# Antibody substitutions against UPF0235 protein DTO96_100854

The antibody Fv covered a surface of strands and adjoining loops on DTO96_100854, a UPF0235 protein from Betaproteobacteria. Charged side chains lay there alongside a hydrophobic patch. All structures and binding effects are model predictions, and experiments might show otherwise.

Target: MIYLQERGGDVWLQVHVQPGAKHTAWAGEYGERIKIRLNAPPVEGRANTALTVWLAQQFGCVARNVVVLKGELSRTKTVCFSGMAGQYEEMRDRIALALRG

Starting design: VH: EVQLQESGPSLVKPSQTLSLTCSVTGDSITSHDISWIRKFPGNKLEYMGYIDKKGSTNYHPSLKSRISITRDTSKNQYYLQLNSVTTEDTATYYCASISLGVWGAGTTVTVSS VL: DIVLTQSPATLSVTPGDSVSLSCRASQSVYKVLHWYQQKSHESPRLLIKYAPMLLSGIPSRFSGSGSGTDFTLSINSVETEDFGMYFCQQAHGETATFGGGTKLEIK

Residues are numbered sequentially along each chain. HC and LC mark the antibody's heavy and light chains, and unprefixed residues belong to the target. Each mutant was compared with the working design, the best one up to that point.

## 1. LC K31E and LC Y50S

The calculation strongly disfavored LC K31E with LC Y50S and gave no reliable pose. LC K31, in CDR-L1, had touched L69 and formed a salt bridge with E72, which glutamate would repel. LC Y50, in CDR-L2, had hydrogen-bonded to D10 and W12 and rested against both, plus L69 and C80. Serine is probably too small to span that patch.

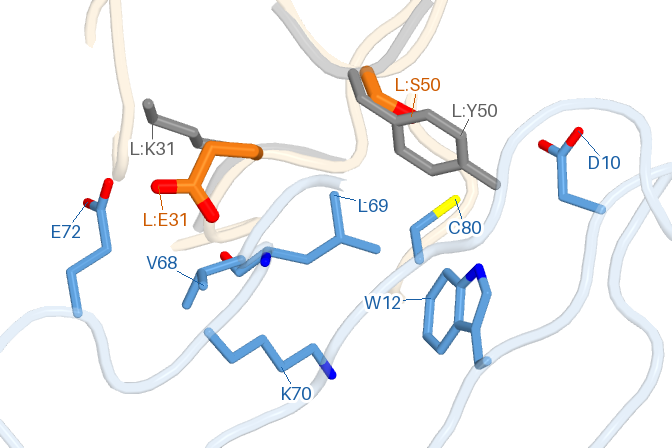
LC K31E and LC Y50S on the earlier pose near D10, W12, L69 and E72, with old side chains gray, new ones orange and target residues blue. Only one of the repeated predictions is pictured each time, with dashes for its possible hydrogen bonds; the description keeps to bonds found in a majority of the models.

## 2. LC Y30L and LC K31T

LC Y30L with LC K31T was predicted to impair binding severely, leaving the pose uncertain. In CDR-L1, leucine replaced a ring that had lain against K70, while short, neutral threonine could not keep the E72 salt bridge. Either loss might have been responsible.

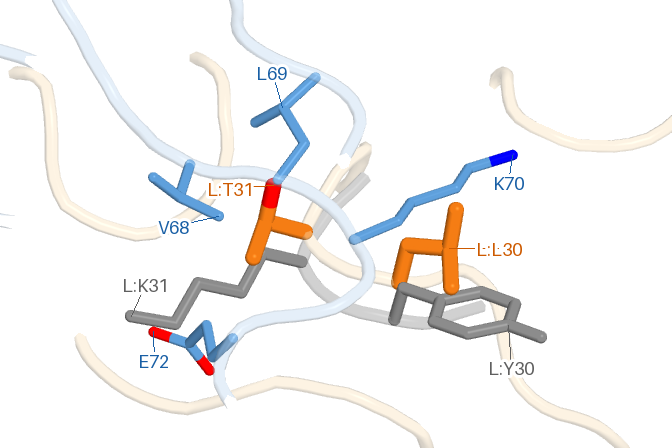
LC Y30L and LC K31T on the earlier pose near L69, K70 and E72.

## 3. LC K31Y and LC Y50N

Combining LC K31Y and LC Y50N was heavily disfavored, and the complex could not be modelled confidently. The first substitution removed the charge facing E72. The second kept hydrogen-bonding groups but gave up the ring against W12, L69 and C80.

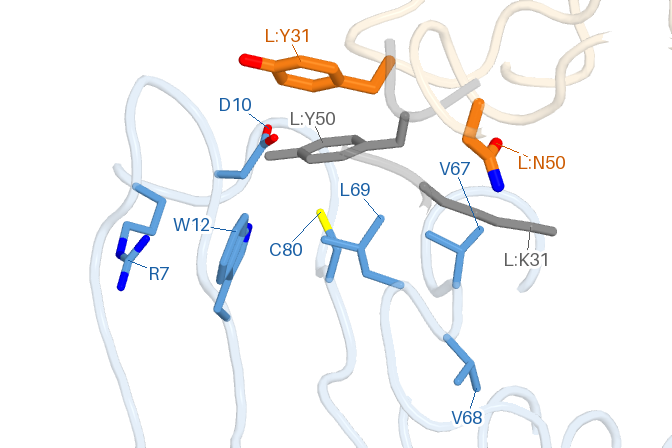
LC K31Y and LC Y50N with D10, W12, L69 and C80.

## 4. HC I98T and LC A91Y

HC I98T with LC A91Y left predicted binding essentially unchanged, and neither was kept. In CDR-L3, LC A91 had only grazed R7 and W12, whereas tyrosine lay against R7 and G8 and made a hydrogen bond to R7 involving the backbone. These additions brought no net gain. HC position 98, in CDR-H3, made no lasting contact with either side chain.

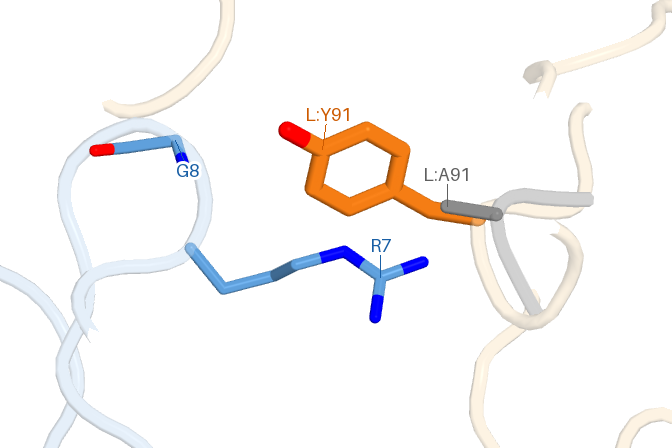
LC A91Y with R7 and G8.

## 5. HC S99N and LC K49N

HC S99N together with LC K49N was predicted to impair binding, with no dependable pose. HC S99, in CDR-H3, had merely brushed G8 and G9. The framework residue LC K49 had formed a salt bridge with D10 and a hydrogen bond with S82, so losing its charge and reach was a plausible, though unisolated, cause.

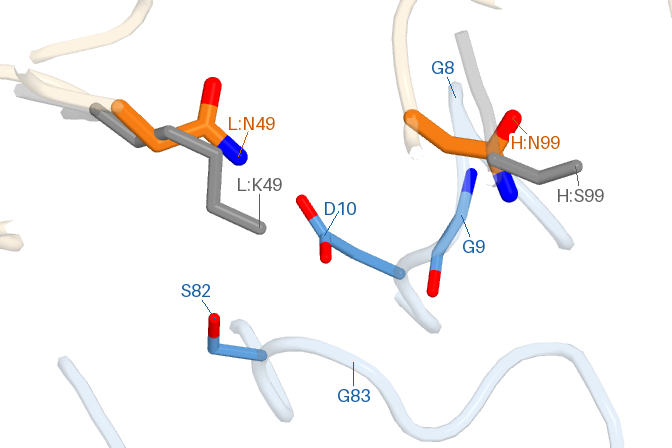
HC S99N and LC K49N on the earlier pose near G8, G9, D10 and S82.

## 6. HC I98K and LC K31Y

The calculation was about neutral toward HC I98K with LC K31Y, and the working design stayed unchanged. HC K98 reached G8 only faintly. LC Y31 kept contact with L69 and E72, replaced the salt bridge with a hydrogen bond to E72, and bonded backbone to backbone with L69. This tolerance suggested that LC Y50N had been the main liability in mutant 3.

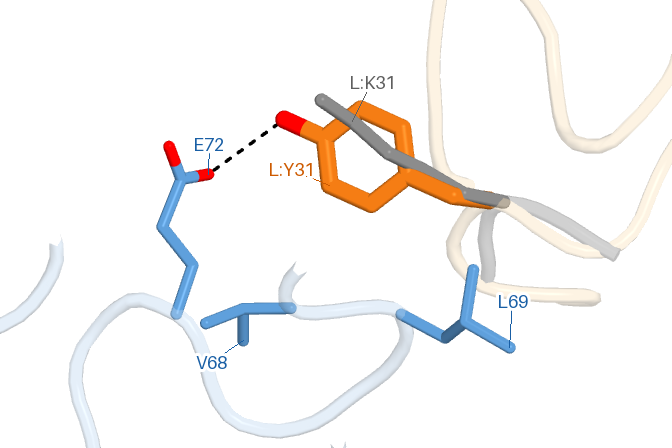
LC K31Y with V68, L69 and E72.

## 7. LC Y50H and LC M53E

Predicted binding was greatly impaired by LC Y50H with LC M53E, and the pose was unreliable. Histidine offered a smaller ring without tyrosine's hydroxyl. LC M53, also in CDR-L2, had rested against N65, V67 and S82, and a carboxylate may have suited nonpolar V67 poorly.

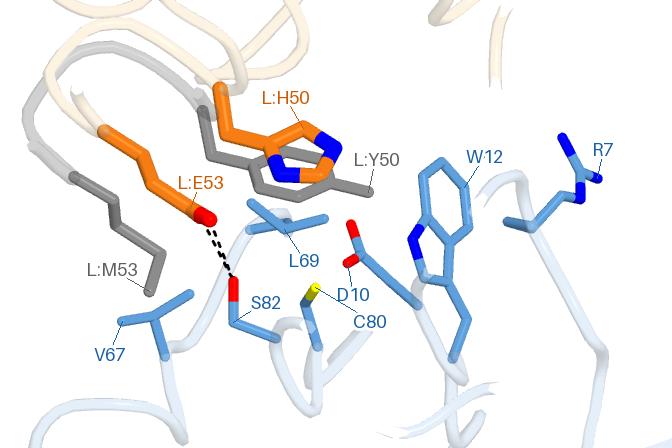
LC Y50H and LC M53E with D10, W12, V67 and S82.

## 8. HC T30S

HC T30S made no appreciable difference to predicted binding and was not retained. It removed a methyl group in CDR-H1, where neither residue consistently touched the target.

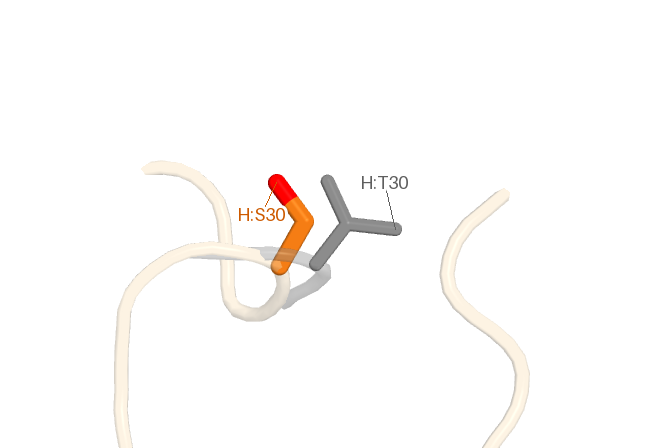
HC T30S, with the old binder overlaid on the new pose and no target residue near enough to draw.

## 9. LC Y50K

On its own, LC Y50K was strongly disfavored and yielded no trustworthy pose. Lysine could in principle pair with D10, but it lacks a flat face for W12, L69 and C80. This single substitution supported the inference that the site needed tyrosine's combination of ring and hydroxyl.

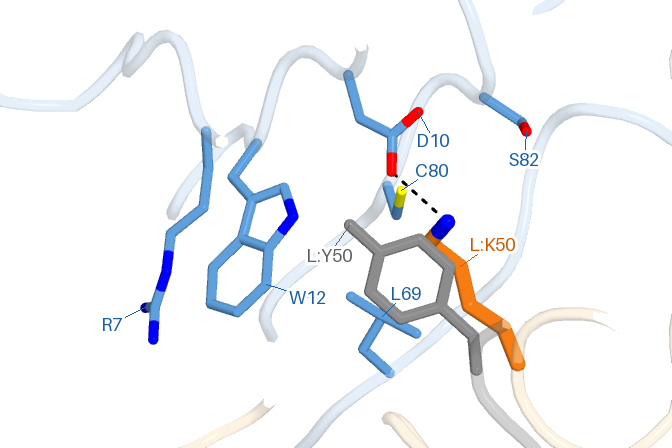
LC Y50K with D10, W12, L69 and C80.

## 10. LC H92D

LC H92D was predicted to improve binding and entered the working design. In CDR-L3, histidine had hydrogen-bonded to K70, whereas aspartate formed a salt bridge with it. Matching the lysine's positive charge probably explained the gain.

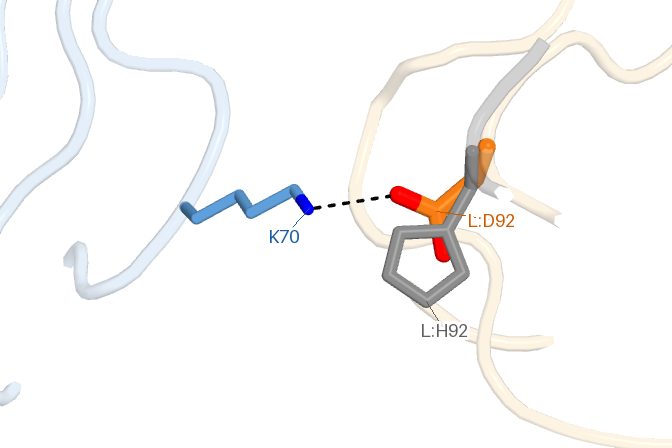
LC H92D with K70.

## 11. HC K53F

The calculation sharply disfavored HC K53F and could not place the antibody with confidence. HC K53, in CDR-H2, had formed a salt bridge with E6. Phenylalanine offers a carboxylate no charged partner, so the substitution likely removed an important heavy-chain anchor.

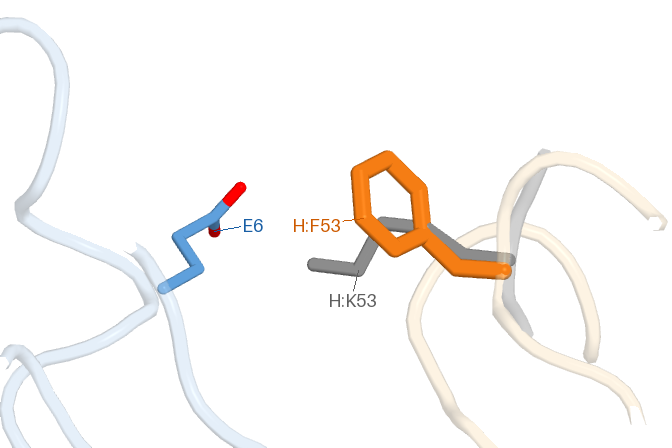
HC K53F on the earlier pose near E6.

## 12. HC I98T and LC M53L

HC I98T with LC M53L was favored by the calculation, and both were carried forward. HC T98 now brushed G8 and G9, while HC S99 lost contact with G8. LC L53 only grazed R64, N65 and S82, where methionine had rested against N65, V67 and S82. These lighter contacts did not explain the gain, and neither substitution was tested alone.

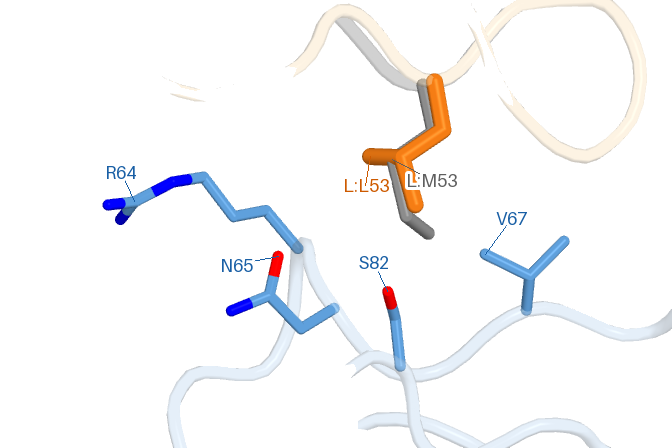
LC M53L with R64, N65, V67 and S82.

## 13. LC K49L and LC Y50L

LC K49L plus LC Y50L was predicted to impair binding greatly, and no reliable pose emerged. Leucine side chains could supply neither the salt bridge to D10 nor the hydrogen bonds to D10, W12 and S82. Hydrophobic bulk alone appeared insufficient.

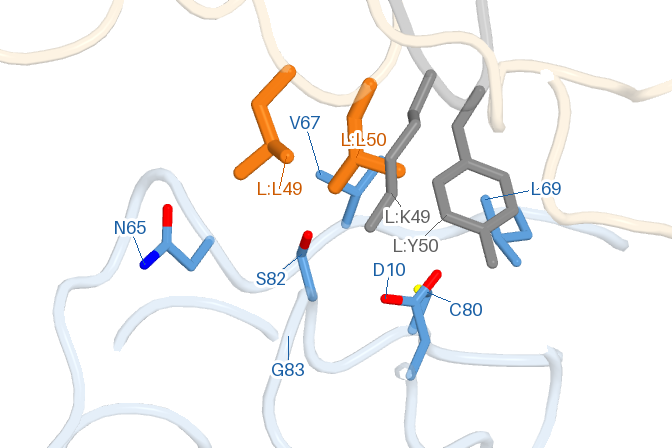
LC K49L and LC Y50L with D10, L69, C80 and S82.

## 14. HC G101E and LC T95P

The calculation favored HC G101E with LC T95P, and both joined the working design. In CDR-H3, HC G101 had made no lasting contact, and glutamate brought a negative charge near D10, normally a repulsive arrangement. LC position 95, in CDR-L3, had no stable contact before or after. Proline may have stiffened that loop, but the contacts left the gain unexplained.

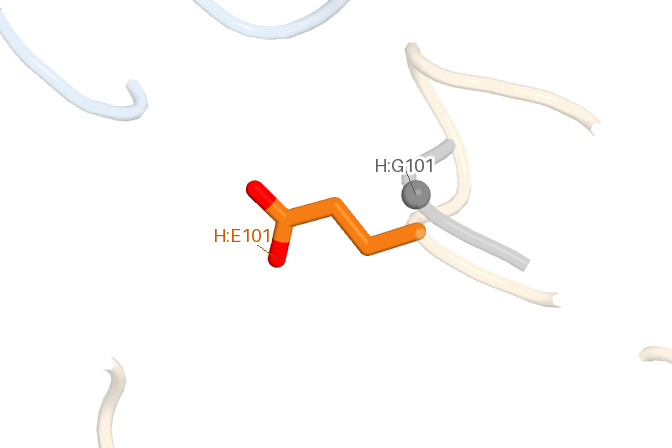
HC G101E, with no target residue near enough to draw.

## 15. HC S99N and LC K31R

HC S99N with LC K31R was predicted to impair binding and was dropped. HC N99 kept the G8 contact that serine had regained. LC R31 preserved lysine's contacts with L69 and E72, including the salt bridge and a backbone hydrogen bond to L69 now present in the working design. However, LC L53 lost a contact it had acquired with V67, perhaps reflecting a shift caused by either larger side chain.

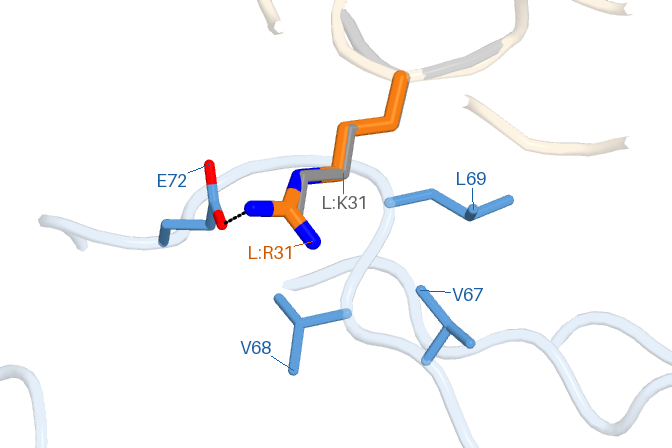
LC K31R with V67, L69 and E72.

## Final design and target preferences

Mutant 14 was the best overall, carrying HC I98T, HC G101E, LC M53L, LC H92D and LC T95P. It was predicted to bind far better than the starting design, with moderate confidence in the interface.

Final design: VH: EVQLQESGPSLVKPSQTLSLTCSVTGDSITSHDISWIRKFPGNKLEYMGYIDKKGSTNYHPSLKSRISITRDTSKNQYYLQLNSVTTEDTATYYCASTSLEVWGAGTTVTVSS VL: DIVLTQSPATLSVTPGDSVSLSCRASQSVYKVLHWYQQKSHESPRLLIKYAPLLLSGIPSRFSGSGSGTDFTLSINSVETEDFGMYFCQQADGEPATFGGGTKLEIK

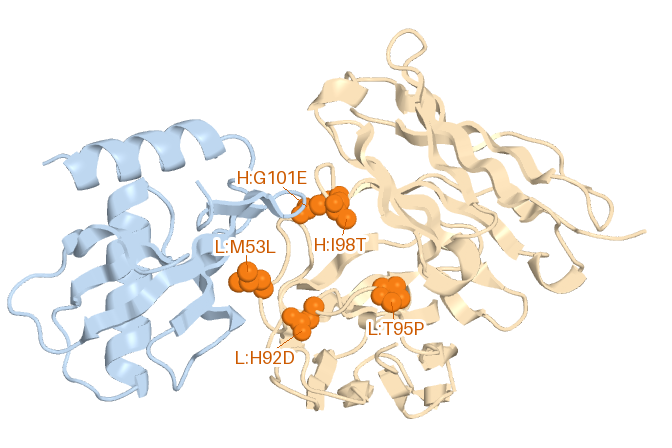
The final complex, with the target pale blue, the binder pale orange and side chains differing from the start as orange spheres.

The predictions favored tyrosine at LC 50, covering W12, L69 and C80 while hydrogen-bonding to D10 and W12. Every mutant that replaced it fared far worse. Around it, they favored complementary charges: HC K53 for E6, LC K49 for D10 and LC D92 for K70, although LC K49 was changed only in pairs. LC 31 appeared to suit a long side chain able to contact L69 and bond to E72, with lysine retained and tyrosine tolerated in one pairing.

LC Y30 against K70, LC V32 against W12, nonpolar LC L53 against V67 and small HC S99 against G8 completed the modelled interface. The calculations argued chiefly against replacing LC Y50 or making HC 53 hydrophobic. More tentatively, they disfavored asparagine at HC 99, uncharged residues at LC 49, and short or acidic residues at LC 31.